# Mutating a nanobody against a cupin domain protein

The target is an (S)-ureidoglycine aminohydrolase cupin domain-containing protein from Micrococcales.

Target sequence: MNQQHHVAALRPLERDLGERSPKPTAVTDGMLEASDSLWGRAGLDVGYWECTPGRFTATRDGYTEICQILSGRVSIEVEGEAPVTLEAGDTLVMPSGWRGVWTVHETVRKLYVIVDDAPAP

Starting nanobody, numbered sequentially rather than by an antibody scheme: QVQLQQSGGGLVQAGGSLRLSCAASGRTSFRNSVGWFRQAPGKEREFVGGINWRSGITTYADSVRGRFTISRDDAKATVYLQMNSLKPEDTAVYYCATAAGGPFALRNTDDVIWGQGTQVTVSS

In silico complex, binder last:
């Protein structure tokens, strides 16, 4: 019955990601985020995310995120490293254990791929 | 803001079944993902399984695969965890949670909205 098919998302910038809601880790008032999964299975999650301007903190505990910015502009700050600014087309990898601060300059949308860590021994 | 209300826990003998419920209330329904976690005495909170609210796609931890099933009722804004073939090792406080992103984004514990917790006790 359940046959595996490919999944295609055309025109990702026009995709409705659903109702935006407050970003819980925002340090700036009024930041709103939304996301929608495209495909997933145990240990993998692929989807889209968007967020309005402001600053928020982020961590990646127990998984790695590979993402590509589709629109907007963000700066990434990690303690002890120079800030990096990302725009459409740029790729960011946040390995497991990563932590940092995002500053969203223009409403950003990204494709994300989340890969779970191997189970603890 | 979304608020989560849990119900359905209790005491059950090994081999039995329970169904937990997690209902969203407030001005909006669940975020993109809803998941279940559990925490046994003396252990860290662990992921049990999750569902993408909009698509219905589910994922499960290996320890519960084949025994637990997550489902949703859109009309009631409710997610269920059906737990079958329960073992004493399943004894824990069970939490539902919702977050933006897919089910594994629920591991960003600062970035999720948690339910209040429901005790499940499985006696031998």
């Amino acid at each position: 019955m359940n046959q595996q098919h490919h999944v295609a998302a055309l025109r990702p910038l026009e995709r409705d990601l659903g109702e935006r809601s407050p970003k819980p880790t925002a340090v700036t008032d009024g930041m709103l985020e939304a996301s929608d999964s495209l495909w997933g299975r145990a240990g993998l999650d692929v989807g889209y995310w968007e967020c309005t301007p402001g600053r928020f903190t982020a961590t990646r505990d127990g998984y790695t995120e590979i993402c590509q910015i589709l629109s907007g502009r963000v700066s990434i700050e990690v303690e002890g490293e120079a800030p990096v600014t990302l725009e459409a087309g740029d790729t960011l990898v946040m390995p497991s254990g990563w932590r940092g601060v995002w500053t969203v300059h223009e409403t950003v949308r990204k494709l994300y791929v989340i890969v779970d860590d191997a189970p603890a021994p | 803001q979304v608020q989560l209300q849990q119900s359905g826990g209790g005491l059950v003998q090994a081999g039995g079944s329970l169904r937990l419920s997690c209902a969203a209330s407030g001005r909006t329904s669940f975020r993109n993902s809803v998941g279940w976690f559990r925490q046994a005495p003396g252990k860290e909170r662990e992921f049990v399984g999750g569902i993408n609210w909009r698509s219905g796609i589910t994922t499960y931890a290996d320890s519960v695969r084949g025994r637990f099933t997550i489902s949703r009722d859109d009309a009631k804004a409710t997610v269920y965890l059906q737990m079958n073939s329960l073992k004493p090792e399943d004894t824990a406080v069970y939490y539902c949670a919702t977050a933006a992103g897919g089910p594994f984004a629920l591991r960003n514990t600062d970035d999720v909205i948690w339910g209040q917790g429901t005790q499940v006790t499985v006696s031998s």

Every structure and binding outcome here is a computational prediction, not a measurement.

## Trial 1: N32D and R54K

The binder's Asn32 (CDR1) contacts target Ser35, Asp36 and Ser37. Its Arg54 (CDR2) salt-bridges to target Asp36 and hydrogen-bonds to the Asp16 backbone. How do N32D and R54K together change predicted binding?

Result: They boost it, and both are kept. Asp32 hydrogen-bonds to Ser35 and Lys54 retains the salt bridge, though each sits near a like charge. The pose shifts, bringing binder Arg27 against target Glu19 and binder Phe104 against target Tyr63 and Ile114. That repositioning may explain the gain, but neither mutation can be credited alone.

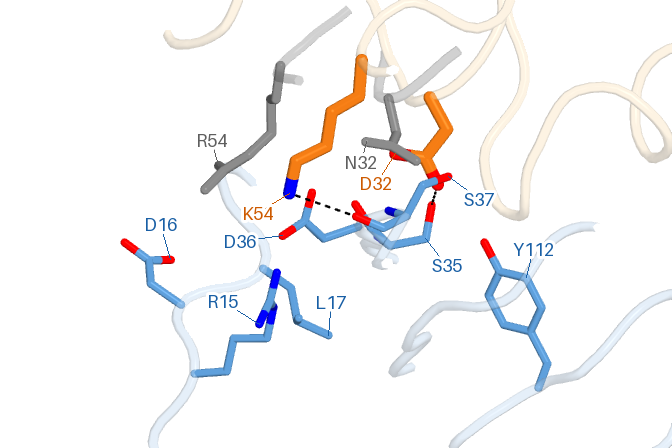
N32D and R54K near target Ser35, Asp36 and Ser37, with old side chains gray, new ones orange and target residues blue. Throughout, dashed lines are the polar contacts of just the one model drawn; some don't hold up in repeat predictions, and the text doesn't count them.

## Trial 2: D111M

In CDR3, Asp111 salt-bridges to target Lys23, rests against Thr25 and lies near the like-charged Glu33. True or false: D111M would cost predicted binding?

Result: True, a great deal, so Asp111 stays. The binder no longer has a reliable modelled placement. Pairing with Lys23 probably matters more than any repulsion from Glu33.

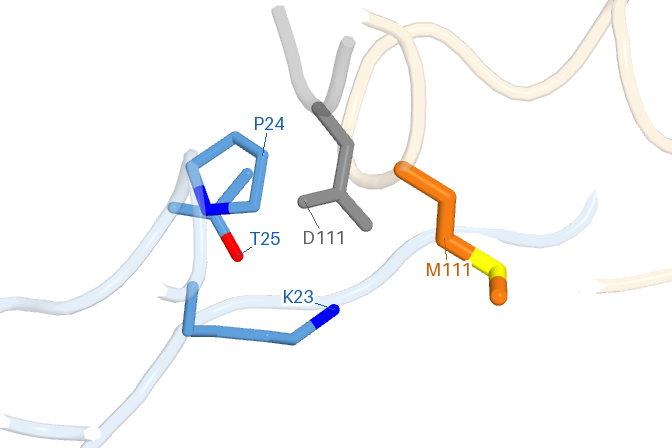
D111M beside target Lys23, Pro24 and Thr25.

## Trial 3: R107F

Arg107 in CDR3 salt-bridges to target Asp116 and hydrogen-bonds to the Gly62 backbone. Is the R107F variant predicted to bind more tightly than the best design so far?

Result: No, far less tightly, and it is dropped. How it would dock is uncertain. Phenylalanine offers neither a charge nor a side-chain hydrogen-bond donor, which likely removes an anchor.

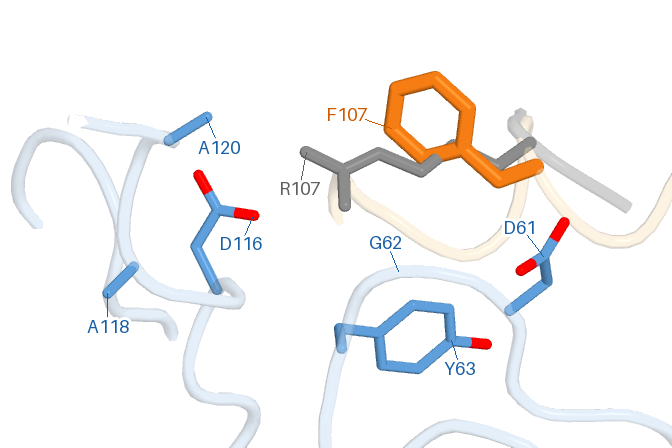
R107F beside target Gly62, Tyr63 and Asp116.

## Trial 4: A100L

Ala100 in CDR3 lies against target Glu33. What impact does A100L have on predicted binding strength?

Result: It decreases, so alanine stays. Leucine touches target Glu33, Ala34 and Ser35, but binder Gly101 loses its backbone hydrogen bond to Ser35, and binder Arg27 leaves Glu19. The extra bulk probably pushes the loop off the target strand.

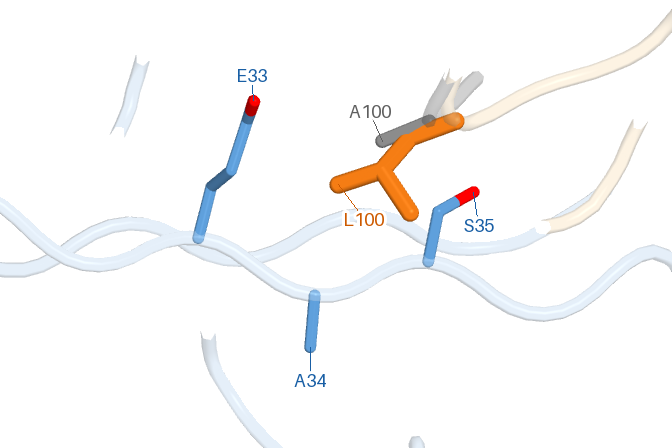
A100L beside target Glu33, Ala34 and Ser35.

## Trial 5: P103I

Pro103 in CDR3 only grazes target Asp45. How does P103I alter modelled binding?

Result: It strengthens it and is carried forward. The Ile103 backbone hydrogen-bonds to Asp45, although binder Arg27 loses contact with target Glu19. Proline lacks a backbone NH and restricts the chain, so removing it may matter more than adding isoleucine.

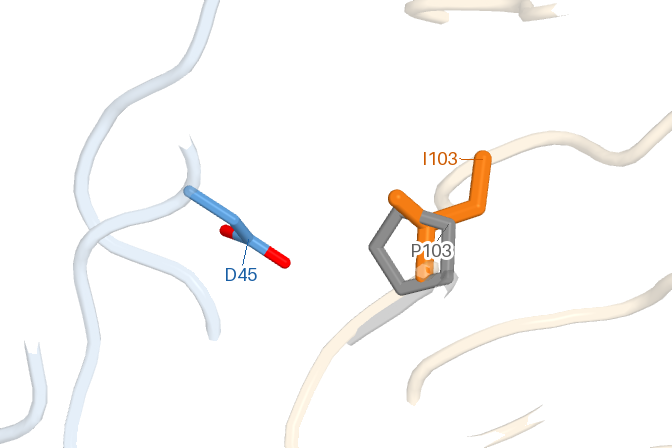
P103I beside target Asp45.

## Trial 6: F104L

Phe104 in CDR3 covers target Gly43, Leu44, Asp45, Tyr63, Ile114 and Asp116. True or false: F104L would give up some predicted binding?

Result: False; it gains binding and joins the design. Leucine nestles against Tyr63, Ile114, Val115 and Asp116. A smaller, more flexible nonpolar side chain may fit this largely hydrophobic patch better than a flat ring.

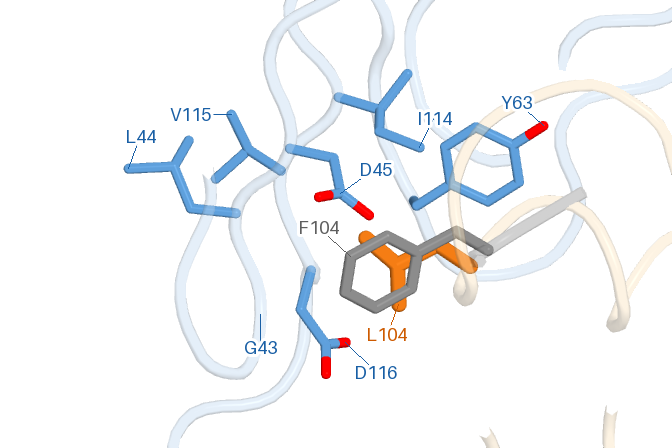
F104L beside target Tyr63, Ile114, Val115 and Asp116.

## Trial 7: R107E

The binder's Arg107 now leans on target Asp61 while still bonding to Gly62 and Asp116. Does R107E give tighter predicted binding than the best design so far?

Result: No, much weaker, so arginine remains. Glutamate merely brushes Asp61 and Gly62, and the salt bridge is gone. Together with R107F, this suggests that the acidic site needs a positive, hydrogen-bonding partner.

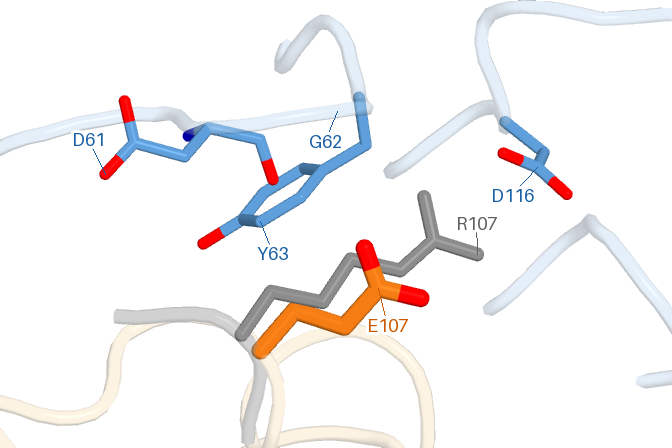
R107E beside target Asp61, Gly62 and Asp116.

## Trial 8: D110N

Asp110 in CDR3 makes only faint contact with target Pro24 and Thr25. What does D110N do to computed binding strength?

Result: It is essentially unaffected, and the mutation is not adopted. Asparagine touches the same residues just as lightly, so the charge here seems to contribute little.

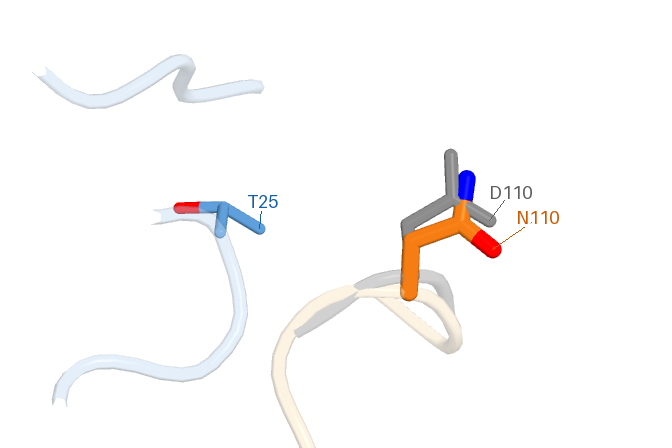
D110N beside target Thr25.

## Trial 9: D111F

The binder's Asp111 still pairs with target Lys23 and touches Thr25. How does D111F change predicted binding?

Result: It erodes it severely and is set aside. Phenylalanine keeps the Thr25 contact but cannot form the salt bridge, and binder Arg107 slips off target Asp61. As with methionine, nonpolar bulk appears to be no substitute for the negative charge.

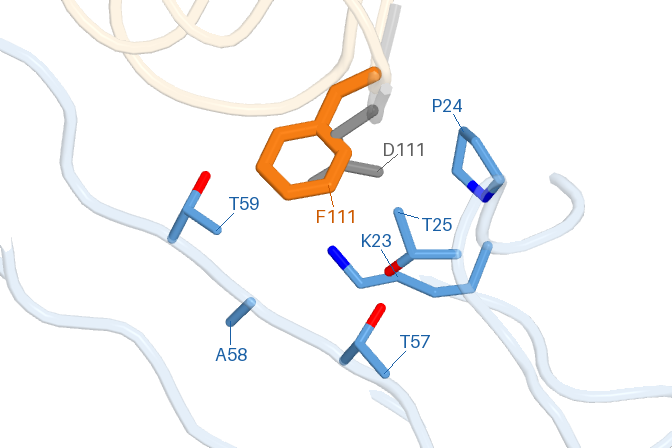
D111F beside target Lys23, Pro24 and Thr25.

## Trial 10: I113P

Ile113, at the end of CDR3, scarcely reaches target Pro24. True or false: I113P would reduce predicted binding?

Result: True, sharply, so isoleucine stays. Proline grazes Pro24 too, while binder Arg107 leaves target Asp61 and binder Leu104 meets target Gly43. These small changes do not explain the loss, but proline may distort the base of the loop.

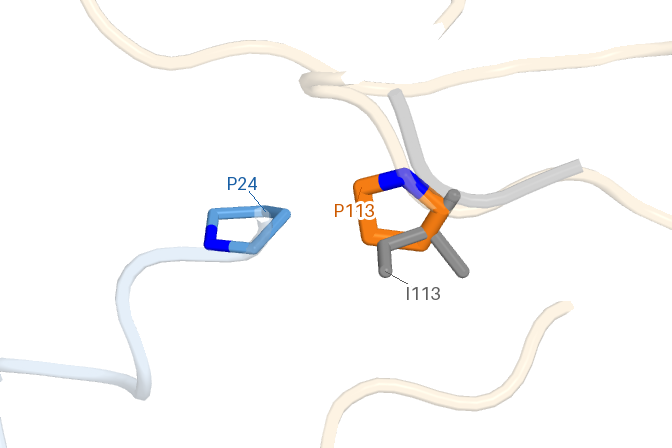
I113P beside target Pro24.

## Trial 11: L104G

The binder's Leu104 sits against target Tyr63, Ile114, Val115 and Asp116. Is the L104G variant expected to bind more tightly than the best design so far?

Result: No, less tightly, and leucine is retained. Glycine hardly contacts the patch, and binder Arg107 loses its hydrogen bond to target Gly62. The site apparently needs a side chain to fill it.

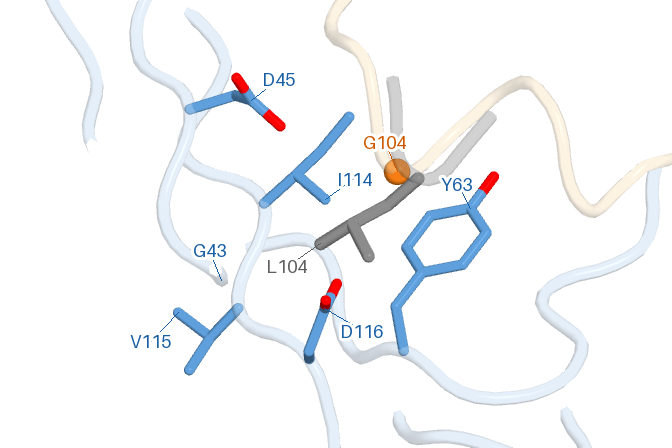
L104G beside target Tyr63, Ile114, Val115 and Asp116.

## Trial 12: S55R

Ser55 in CDR2 has no consistent contact with the target. What is the effect of S55R on predicted binding strength?

Result: It increases, and the mutation is kept. Arginine lies along target Ser37 and Leu38 and hydrogen-bonds to the Ser37 backbone, while binder Thr59 meets target Ala42. Its reach probably extends the interface enough to outweigh the nearby positive charge of target Arg15.

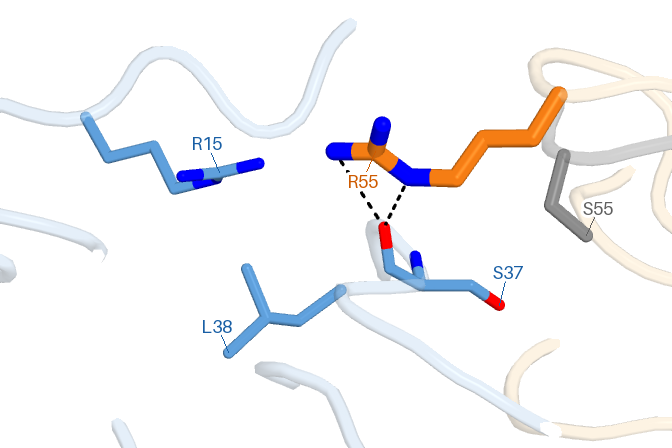
S55R beside target Arg15, Ser37 and Leu38.

## Trial 13: I103R and D110N

The binder's Ile103 hydrogen-bonds through its backbone to target Asp45, while its Asp110 skims target Pro24 and Thr25. How do I103R and D110N together affect modelled binding?

Result: They erode it greatly, and neither is kept. Arg103 touches target Ile114 but lacks the Asp45 bond, and Asn110 rests on Thr25. Binder Arg107 and Asn108 also lose their hydrogen bonds to the backbone of target Gly62 and Asp61, respectively. Since D110N alone was neutral in an earlier design, the long, charged Arg103 is the likelier cause, perhaps by displacing the loop.

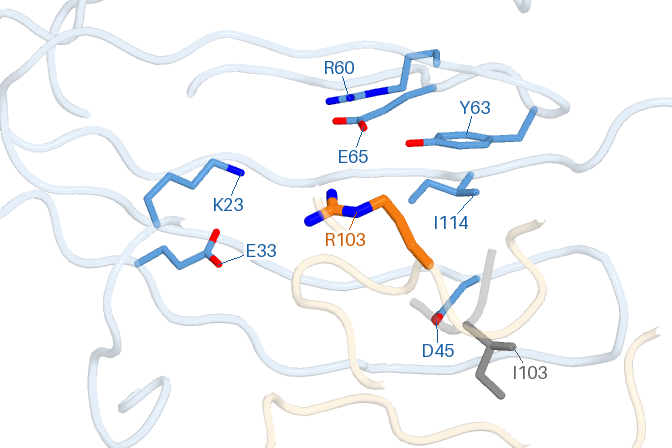
I103R beside target Asp45, Tyr63 and Ile114.

## Trial 14: T28Q

Thr28 in CDR1 touches target Glu19. True or false: T28Q would sacrifice some predicted binding?

Result: False; binding is about the same, and threonine stays. Glutamine keeps the Glu19 contact and hydrogen-bonds to target Ser21. That bond may gain little over the ones both groups could make with water.

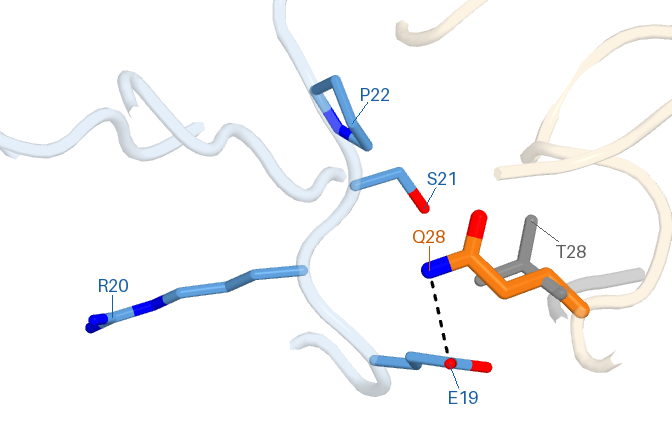
T28Q beside target Glu19 and Ser21.

## Trial 15: G102A

The backbone of Gly102 in CDR3 hydrogen-bonds to target Tyr112. Does the G102A variant bind more tightly in the prediction than the best design so far?

Result: No, far less tightly, so glycine remains. Alanine contacts target Asp45 and bonds to it instead of Tyr112. Binder Asp32 also trades its contacts with target Asp36 and the Ser37 backbone for a bond to Ser35. The loop may need glycine's small size or its unusual backbone angles.

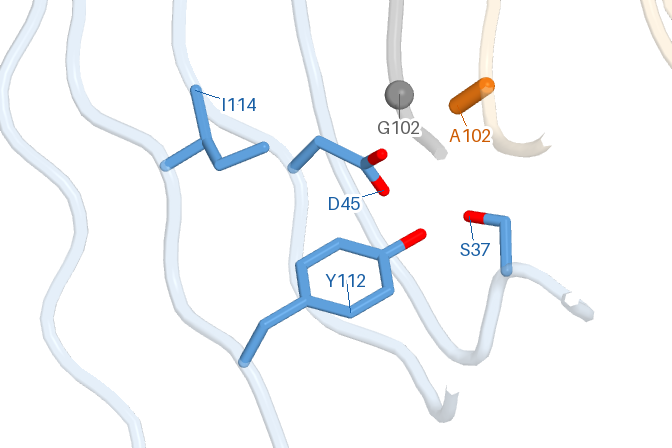
G102A beside target Asp45 and Tyr112.

## Trial 16: L104K

The binder's Leu104 now contacts target Gly43, Tyr63, Ile114, Val115 and Asp116, and its backbone hydrogen-bonds to Asp45. What impact does L104K have on expected binding strength?

Result: It falls steeply, and leucine stays. Lysine still touches Tyr63 and Ile114 and forms a salt bridge with Asp116, but the Asp45 bond disappears and binder Arg107 loses its own bridge to Asp116. Lysine probably competes with that arginine while placing a charge on a patch better suited to nonpolar groups.

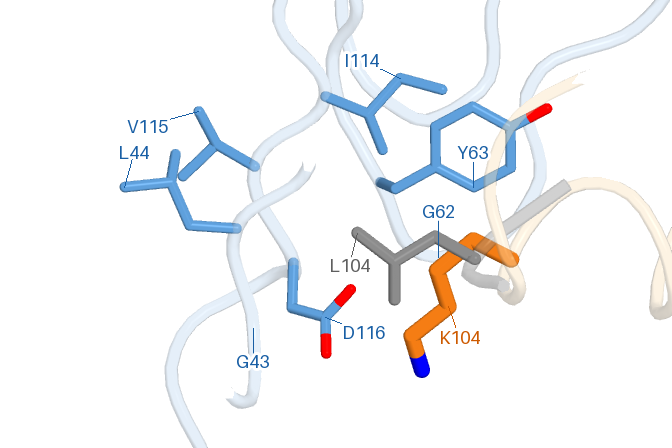
L104K beside target Tyr63, Ile114 and Asp116.

## What the target wants from a binder

The best design overall carries N32D, R54K, S55R, P103I and F104L. It is predicted to bind far better than the starting nanobody, with a confidently modelled interface.

Final sequence: QVQLQQSGGGLVQAGGSLRLSCAASGRTSFRDSVGWFRQAPGKEREFVGGINWKRGITTYADSVRGRFTISRDDAKATVYLQMNSLKPEDTAVYYCATAAGGILALRNTDDVIWGQGTQVTVSS

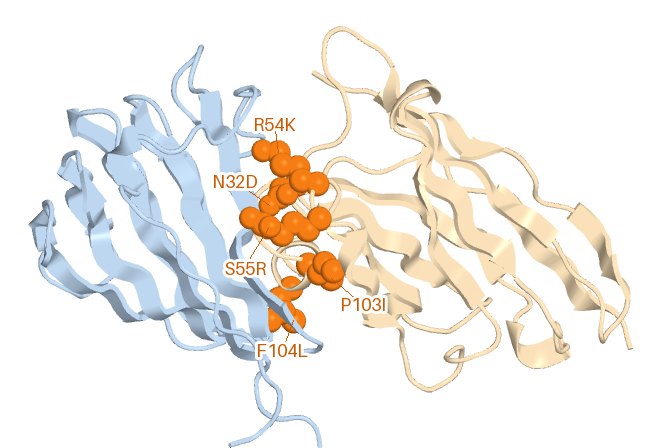
The final complex, with the target pale blue, the binder pale orange and side chains that differ from the start as orange spheres.

The predictions favor a CDR3 anchored by complementary charges: binder Arg107 against target Asp116, and binder Asp111 against target Lys23. They also favor a compact stretch of Ala100, Gly101, Gly102 and Ile103, whose backbone bonds to target Ser35, Tyr112 and Asp45. Binder position 104 does best with a medium-sized nonpolar side chain, leucine, against target Tyr63 and Ile114.

In CDR2, the predictions favor a long arginine at 55 that reaches target Ser37 and Leu38. Binder Asp32 and Lys54, beside target Ser35 to Ser37, are supported only as a pair. Binder Arg31 and Asn108 also bond to the target, at Glu33 and Tyr63 respectively, but were never varied. The polar swaps at binder positions 28 and 110 make little difference.

The predictions argue against removing either anchoring charge, enlarging binder positions 100 or 102, placing proline at 103 or 113, and emptying position 104 or making it positive. Arginine at 103 is probably best avoided too. A new contact seems worth little if it displaces the bonds that already hold the loop.